Antibody recognition of a Cytophagales nucleotidyltransferase domain-containing protein

The surface covered by this antibody Fv on its target, a nucleotidyltransferase domain-containing protein from Cytophagales, comprised a largely hydrophobic helical face, neighbouring strands and loops bearing acidic side chains, and an aromatic patch.

Target sequence: MTSLQQITSEFKQSMLRLYGDQLAQVILYGSYARGDYNAESDVDLAVVLHIERVERWREVERIAPVVVDLSVKYNCLISPIVLEASRLNGSQNLFIRHVRQEGIAL

Starting design: VH: QVQLQQPGAEVVKPGASVRLSCKASGYIFIFYYMNWVKQRPGQGLEWIGNIDPDDGETNHNEKFKSKATLTADTSSSTAYMQLSSLTSDDSAVYYCARQNNFFYMLPYWGQGTTLTVSS VL: DVQMTQSPASLSVSVGETVTITCRASENSRYFNAWYQQKQGKSPQLLVYAAKVLFAGVPSRFSGSGSGTQYSLKINSLQSEDFGSYYCQHFYGDLSTFGSGTKLEIK

Predicted structure:
Amino acid sequence: MTSLQQITSEFKQSMLRLYGDQLAQVILYGSYARGDYNAESDVDLAVVLHIERVERWREVERIAPVVVDLSVKYNCLISPIVLEASRLNGSQNLFIRHVRQEGIAL
Amino acid sequence: QVQLQQPGAEVVKPGASVRLSCKASGYIFIFYYMNWVKQRPGQGLEWIGNIDPDDGETNHNEKFKSKATLTADTSSSTAYMQLSSLTSDDSAVYYCARQNNFFYMLPYWGQGTTLTVSS
Amino acid sequence: DVQMTQSPASLSVSVGETVTITCRASENSRYFNAWYQQKQGKSPQLLVYAAKVLFAGVPSRFSGSGSGTQYSLKINSLQSEDFGSYYCQHFYGDLSTFGSGTKLEIK
Repeated sequence: MTSLQQITSEFKQSMLRLYGDQLAQVILYGSYARGDYNAESDVDLAVVLHIERVERWREVERIAPVVVDLSVKYNCLISPIVLEASRLNGSQNLFIRHVRQEGIAL
Repeated sequence: QVQLQQPGAEVVKPGASVRLSCKASGYIFIFYYMNWVKQRPGQGLEWIGNIDPDDGETNHNEKFKSKATLTADTSSSTAYMQLSSLTSDDSAVYYCARQNNFFYMLPYWGQGTTLTVSS
Repeated sequence: DVQMTQSPASLSVSVGETVTITCRASENSRYFNAWYQQKQGKSPQLLVYAAKVLFAGVPSRFSGSGSGTQYSLKINSLQSEDFGSYYCQHFYGDLSTFGSGTKLEIK
């Protein structure tokens, strides 16, 4: 199992513990999903939730202990974002389109 | 590799306006906020503000709200800061820096543009 | 507005010494405290984020600590390349502030 596979597996398991049934999926996107990453690249993750409205700061505080632990353990820059499931599926926003096109569901 | 390219120097006259640029490469421009930071000679860092290139929303240090206008051009992956009504107090190095999405710290910086406001 | 108090303003020290720089915020920084090094004539470089996580490539002689409103950067066994200026940063909401800075000079 590669370090990326370990990071993404542990991250997803932690999100399942935090969110339970509210967790729709975790998506890897960005350079690690495309395969053109380097040692300084962010590990870009989308935490997709079954909630009507995400309050970014609230979810960042909730997720932060997991990100700190994994960043220390694997010595990498882990950068999750939080999205509503309806926004992922319905938005034509350029950012969301990139996540849909290159993202890898975990 | 993330790169933020800034012109090295600008010289302008008092009272004029200037638009400083920061061209991003090595990542998807709209994924991350861009920050602007001022540093006068021999002085510390001052946060000016940031912009979300995706929707153009900005946040400013109150001190700079009327001085600095932040914009972004997604087609060229370039962030801009316009400084108005220039005085000698505006002579400084101006950095752009890409924000992290989760902890909001600044892992990647441009080399800075030295602005000289001179008669 | 979040206020940041960084101390000391300057230190004159020798290679091999251990130094501690402190930063106090008027609001709880939580996970949004970071430390930067700036060498003369260069851009700032991220050292520590989330109070204690070392950025990639940063030597292990650097360490960050703290919680709530008080944070510290420690440099063990200082090397000649460590002289320069150091800044803490805090994000609160959508706004950010830098500390006033600490100049670390050779004795």

Every structure and outcome here was predicted, and none was measured. Antibody residues are marked HC (heavy chain) or LC (light chain), and unmarked residues belong to the target. Numbering is sequential along each chain. Each mutant was made from, and compared with, the best design so far, and its mutations were kept only where stated.

1. HC F31I replaced a ring lying against Tyr29, Phe95 and His98, and HC N100R an amide hydrogen-bonded to Asp42 and Ser79. The mutant was expected to be a much weaker binder. Isoleucine kept only Phe95, while arginine paired with Asp42 and bonded to the Ile78 backbone. These gains apparently could not offset losses in the aromatic patch and elsewhere.

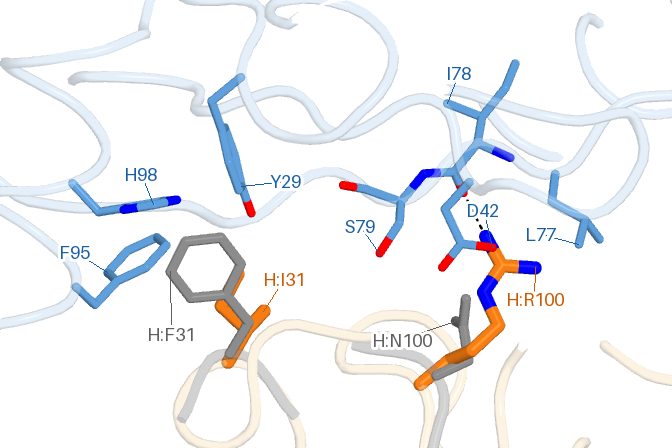
HC N100R and HC F31I with Asp42, Ser79, Tyr29 and Phe95, showing old side chains in gray, new ones in orange and target residues in blue. Each close-up shows one of several predicted models, with close polar atoms joined by dashes; a bond that most other predictions lack is treated as absent in the text.

2. HC F102V shortened a side chain nestled among Val60, Ile63, Ala64, Val67 and Pro80; LC L54A trimmed one that grazed Asn75. Together they were predicted to diminish binding sharply. Alanine still grazed Asn75, but valine lost Val60 and Ile63, and polar links to Arg56 disappeared. Valine was probably too short for this hydrophobic pocket.

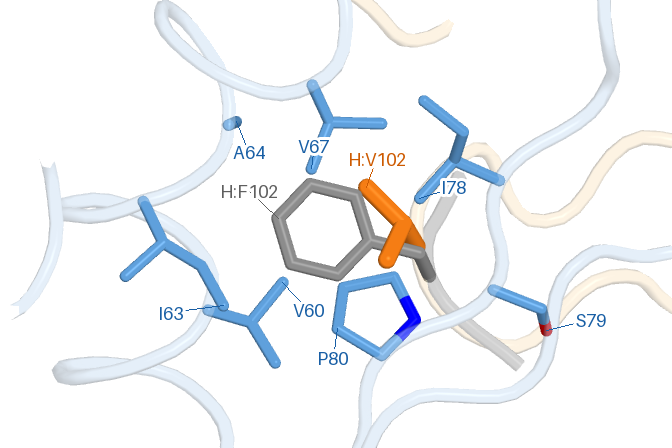
HC F102V among Val60, Ile63, Ala64, Val67 and Pro80.

3. HC F31W enlarged the ring beside Tyr29, Phe95 and His98, while LC Y31H replaced one covering Ala64, Pro65 and Val68. Binding was predicted to weaken. Tryptophan retained the old partners and added Gly30, whereas histidine made no lasting contact, suggesting that uncovering the helix was costly.

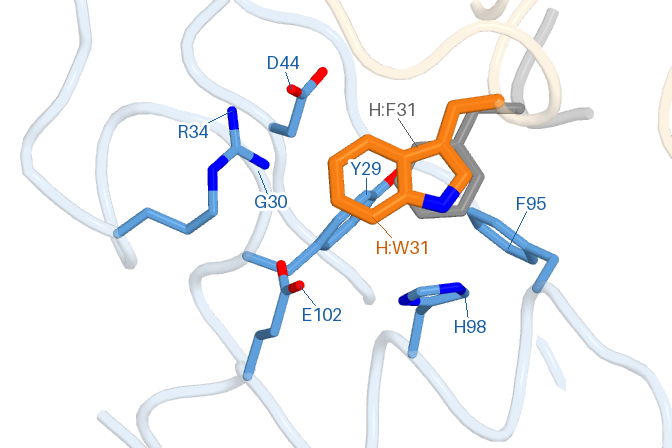
HC F31W beside Tyr29, Gly30, Phe95 and His98.

4. HC D54F removed a hydrogen-bond partner of Asn93, and LC V53W enlarged a residue touching Val72. A much weaker binder was expected. Phenylalanine met Arg87 and Asn93, and tryptophan spanned Val68 and Val72, but links to Glu40, Arg56 and Ile81 were lost elsewhere. The added bulk may have disturbed the antibody's seating.

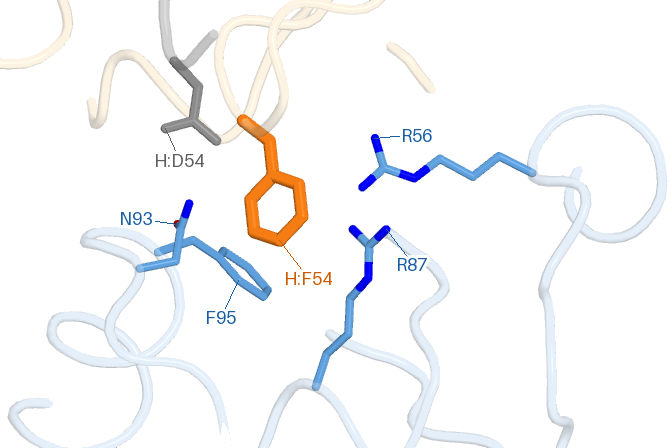
HC D54F near Arg87 and Asn93.

5. HC N101D put a charge on a residue touching Ile81, and LC F32G removed a ring from Trp57 and Val60. The pair was predicted to weaken binding. Aspartate formed a salt bridge with Arg56 and met Val60, but glycine held nothing and the antibody shifted, perhaps for lack of the ring's support.

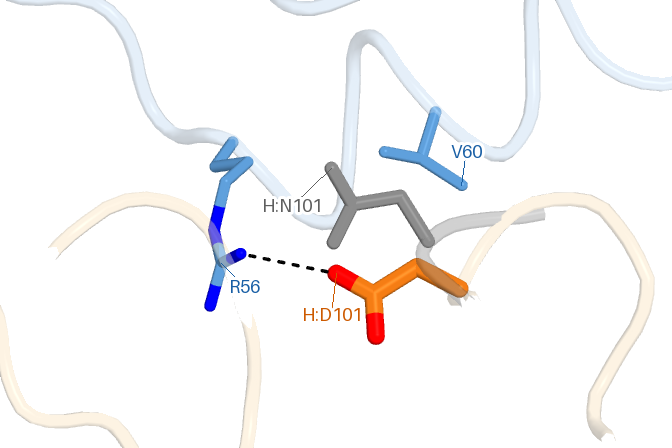
HC N101D with Arg56 and Val60, the old antibody superimposed on the new pose.

6. HC F103L altered a contact with Val67 and Val68, and LC G93A a marginal one with Trp57. Predicted binding was essentially unchanged. Leucine only skimmed Ala64 and Val67, and alanine stayed marginal. New contacts with Glu40 elsewhere may have compensated for the looser packing.

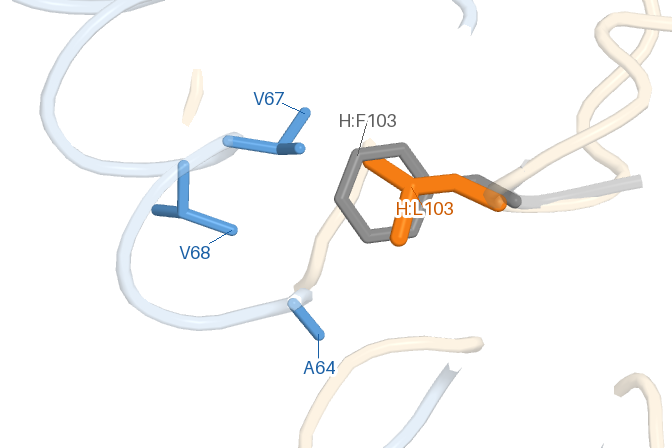
HC F103L beside Ala64, Val67 and Val68.

7. HC F31I, at the ring contacting Tyr29, Phe95 and His98, was combined with LC V53N, at the valine against Val72. This mutant was expected to be a weaker binder. Isoleucine lost His98, asparagine met Val68 instead of Val72, and LC Asp94 parted from Arg56. Poorer coverage at either site could have contributed.

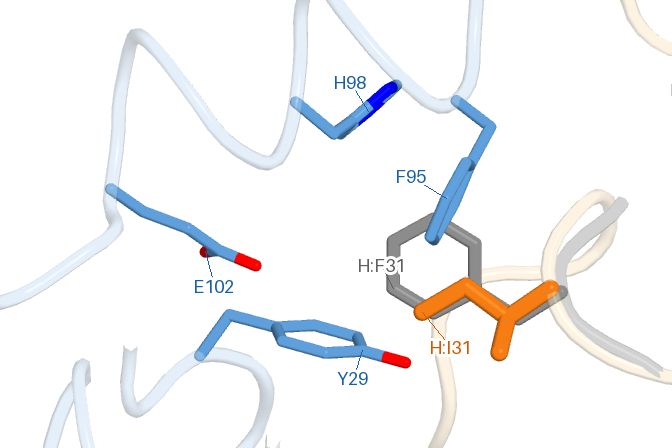
HC F31I with Tyr29, Phe95 and His98.

8. HC D54S changed the residue hydrogen-bonded to Asn93, and HC N100H the one bonded to Asp42 and Ser79. They were predicted to boost binding greatly, and both were kept. Serine lightly touched Asn93, Leu94 and Phe95. Histidine lay against Ser79 and hydrogen-bonded to it and to the Ile78 backbone. A polar ring plausibly suited this strand, although removing the aspartate's charge may also have helped.

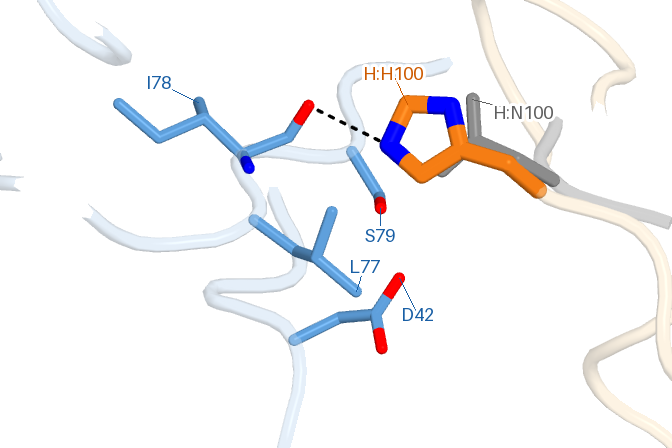
HC N100H with Asp42, Ile78 and Ser79.

9. LC A50F enlarged a residue just reaching Val68, and LC F91Y added a hydroxyl to a ring against Trp57. The combination was predicted to diminish binding. The new phenylalanine covered Ala64 and Val68, but the tyrosine lost Trp57 and LC Tyr31 lost Ala64. Crowding along the helix was a possible cause.

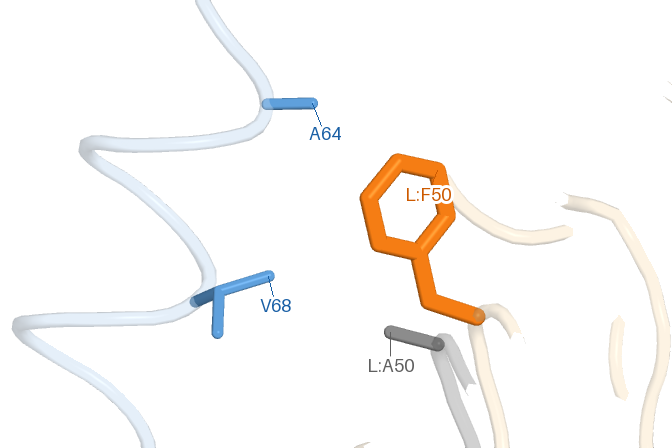
LC A50F beside Ala64 and Val68.

10. HC Y104I and LC Y92H replaced tyrosines that lightly touched the target, the former at Arg56 and Val60, the latter at Trp57. The result was expected to be a weaker binder. Neither replacement maintained contact, and packing against Leu77 and Ile81 was reduced elsewhere. The tyrosines may have helped to position their loops.

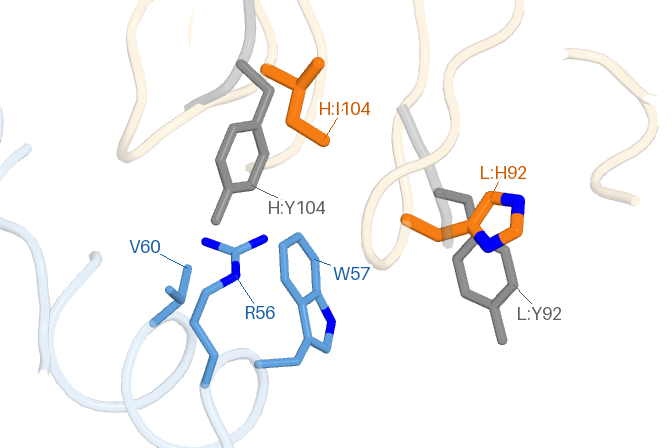
HC Y104I and LC Y92H with Arg56, Trp57 and Val60.

11. HC I28T changed a residue resting against Arg34, and LC F91Y again altered the ring against Trp57. The pair was predicted to strengthen binding and was carried forward. Threonine hydrogen-bonded to Arg34, tyrosine brushed Arg56 and Trp57, and HC Phe31 gained Glu102. A hydroxyl probably suited the arginine better than a hydrocarbon did, though neither mutation was tested alone.

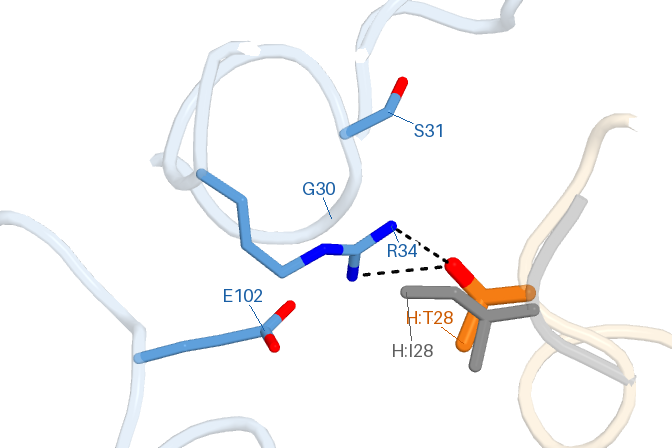
HC I28T near Arg34 and Glu102.

12. HC F31L replaced the ring now contacting Tyr29, Gly30, Phe95, His98 and Glu102, and HC F102V the ring between the helix and Pro80. Binding was predicted to weaken. Leucine lost Gly30 and Glu102, and valine retained only Pro80, suggesting that both sites were underfilled.

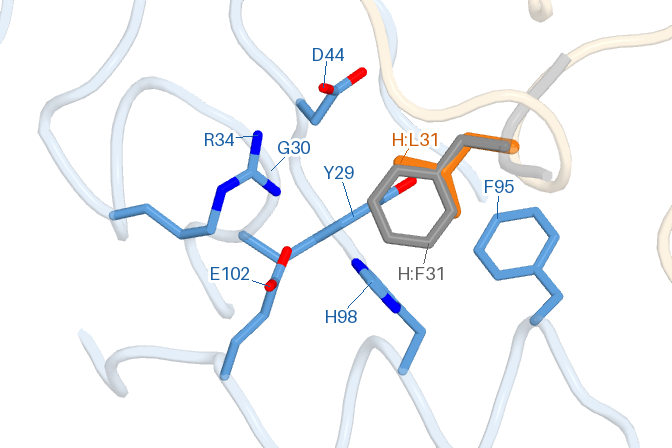
HC F31L with Tyr29, Gly30, Phe95, His98 and Glu102.

13. HC F31R exchanged that same ring in the aromatic patch, while LC V53M replaced a valine touching Val68 and Val72. The mutant was expected to be a far weaker binder. Arginine kept Tyr29 and Phe95 and paired with Asp44, but lay close to Arg34, which lost its bond to HC Thr28. Methionine kept only Val72. Charge repulsion and lost packing probably outweighed the salt bridge.

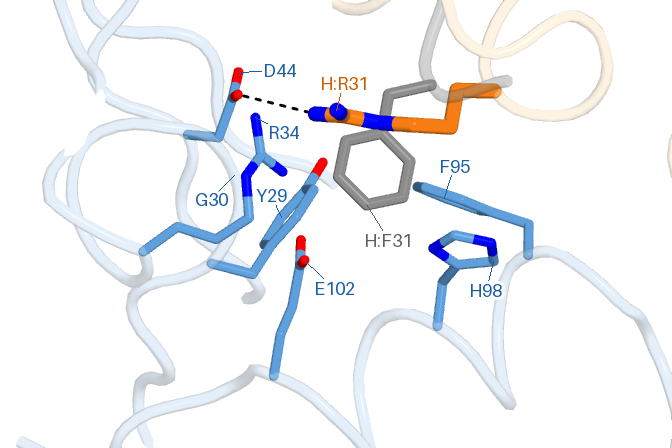
HC F31R with Tyr29, Arg34, Asp44 and Phe95.

14. HC D55E lengthened a residue grazing Asn93, and HC Y108S removed a side chain that touched Leu77 and Glu40 and bonded to the latter's backbone. Little change in binding was predicted. Glutamate formed a salt bridge with Arg87 and a hydrogen bond with Asn93, while serine made no stable contact. Gain and loss seemingly cancelled.

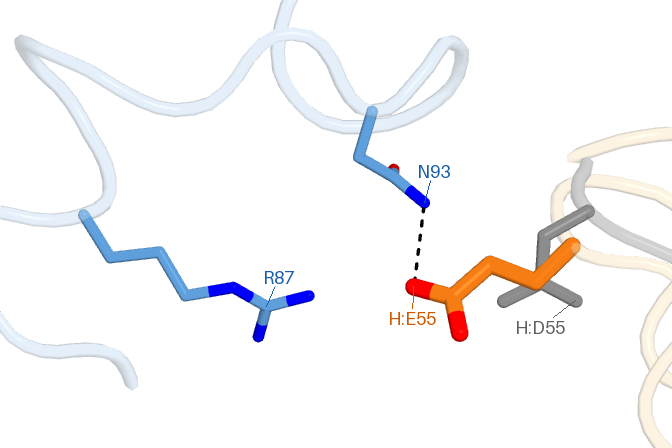
HC D55E with Arg87 and Asn93.

15. HC F102L changed the ring among Val60, Ile63, Ala64, Val67 and Pro80, and LC S96F a residue without a regular target partner. The mutant was expected to bind about equally well. The new phenylalanine found no partner either, while leucine held Val60, Val67 and Pro80. Unlike valine, it still reached Val60, which may explain the tolerance.

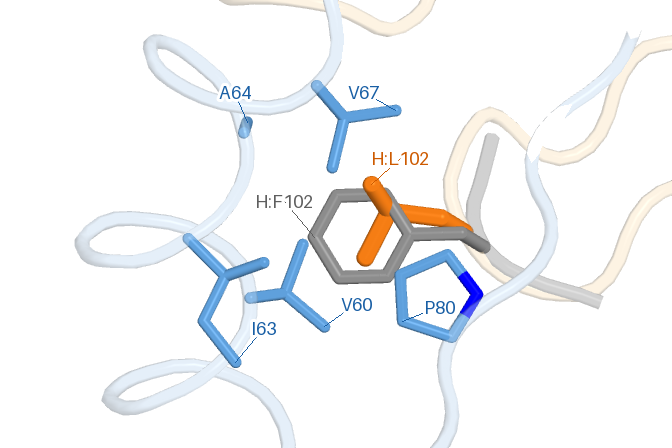
HC F102L among Val60, Val67 and Pro80.

16. HC Y32N replaced a tyrosine that touched Asp42 and hydrogen-bonded to Asp44; LC A56Q extended a residue skimming Asn75. Binding was predicted to stay much the same. Asparagine only brushed Asp42, but glutamine bonded to the Ala39 backbone, possibly making up the loss.

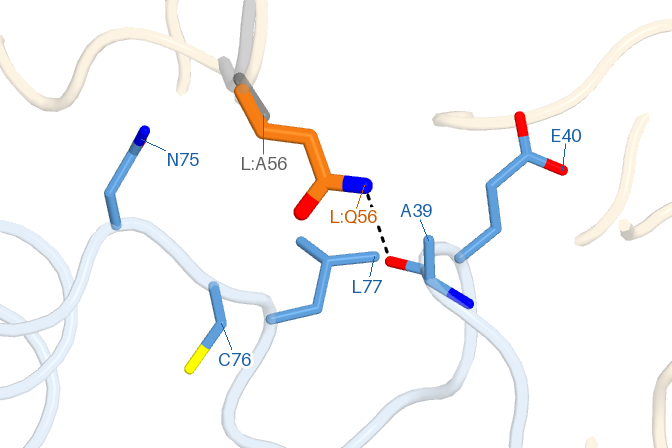
LC A56Q near Ala39, Glu40 and Asn75.

The best design overall was mutant 11, carrying HC I28T, HC D54S, HC N100H and LC F91Y. It was expected to be a much stronger binder than the starting design.

Final design: VH: QVQLQQPGAEVVKPGASVRLSCKASGYTFIFYYMNWVKQRPGQGLEWIGNIDPSDGETNHNEKFKSKATLTADTSSSTAYMQLSSLTSDDSAVYYCARQHNFFYMLPYWGQGTTLTVSS VL: DVQMTQSPASLSVSVGETVTITCRASENSRYFNAWYQQKQGKSPQLLVYAAKVLFAGVPSRFSGSGSGTQYSLKINSLQSEDFGSYYCQHYYGDLSTFGSGTKLEIK

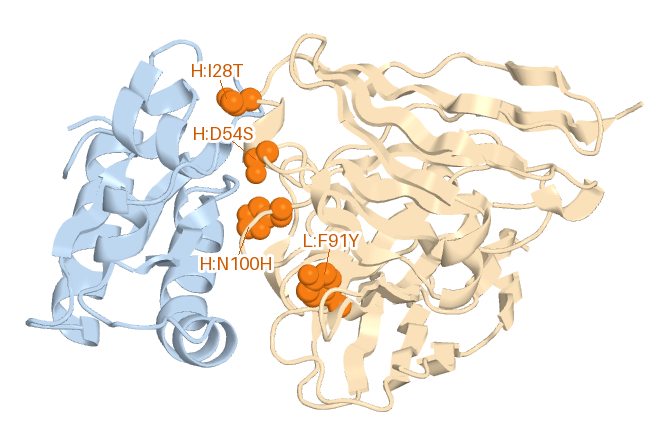
The final complex, with the target in pale blue, the antibody in pale orange and the mutated side chains as orange spheres.

The predictions favored two hydrophobic anchors: phenylalanine at HC 31, against Tyr29, Phe95 and His98, and phenylalanine or leucine at HC 102, spanning Val60 to Pro80. They also favored keeping LC Tyr31 and LC Phe32 over the helix. Among polar groups, they preferred histidine at HC 100 beside Ile78 and Ser79, together with a small neutral serine at HC 54, and threonine at HC 28 facing Arg34. Because mutations came in pairs, these individual preferences remain inferences.

Disfavored designs had aliphatic or positively charged residues at HC 31, valine at HC 102, bulky rings at HC 54, LC 50 or LC 53, or lacked both HC Tyr104 and LC Tyr92. A new salt bridge did not improve predicted binding when existing packing was lost alongside it.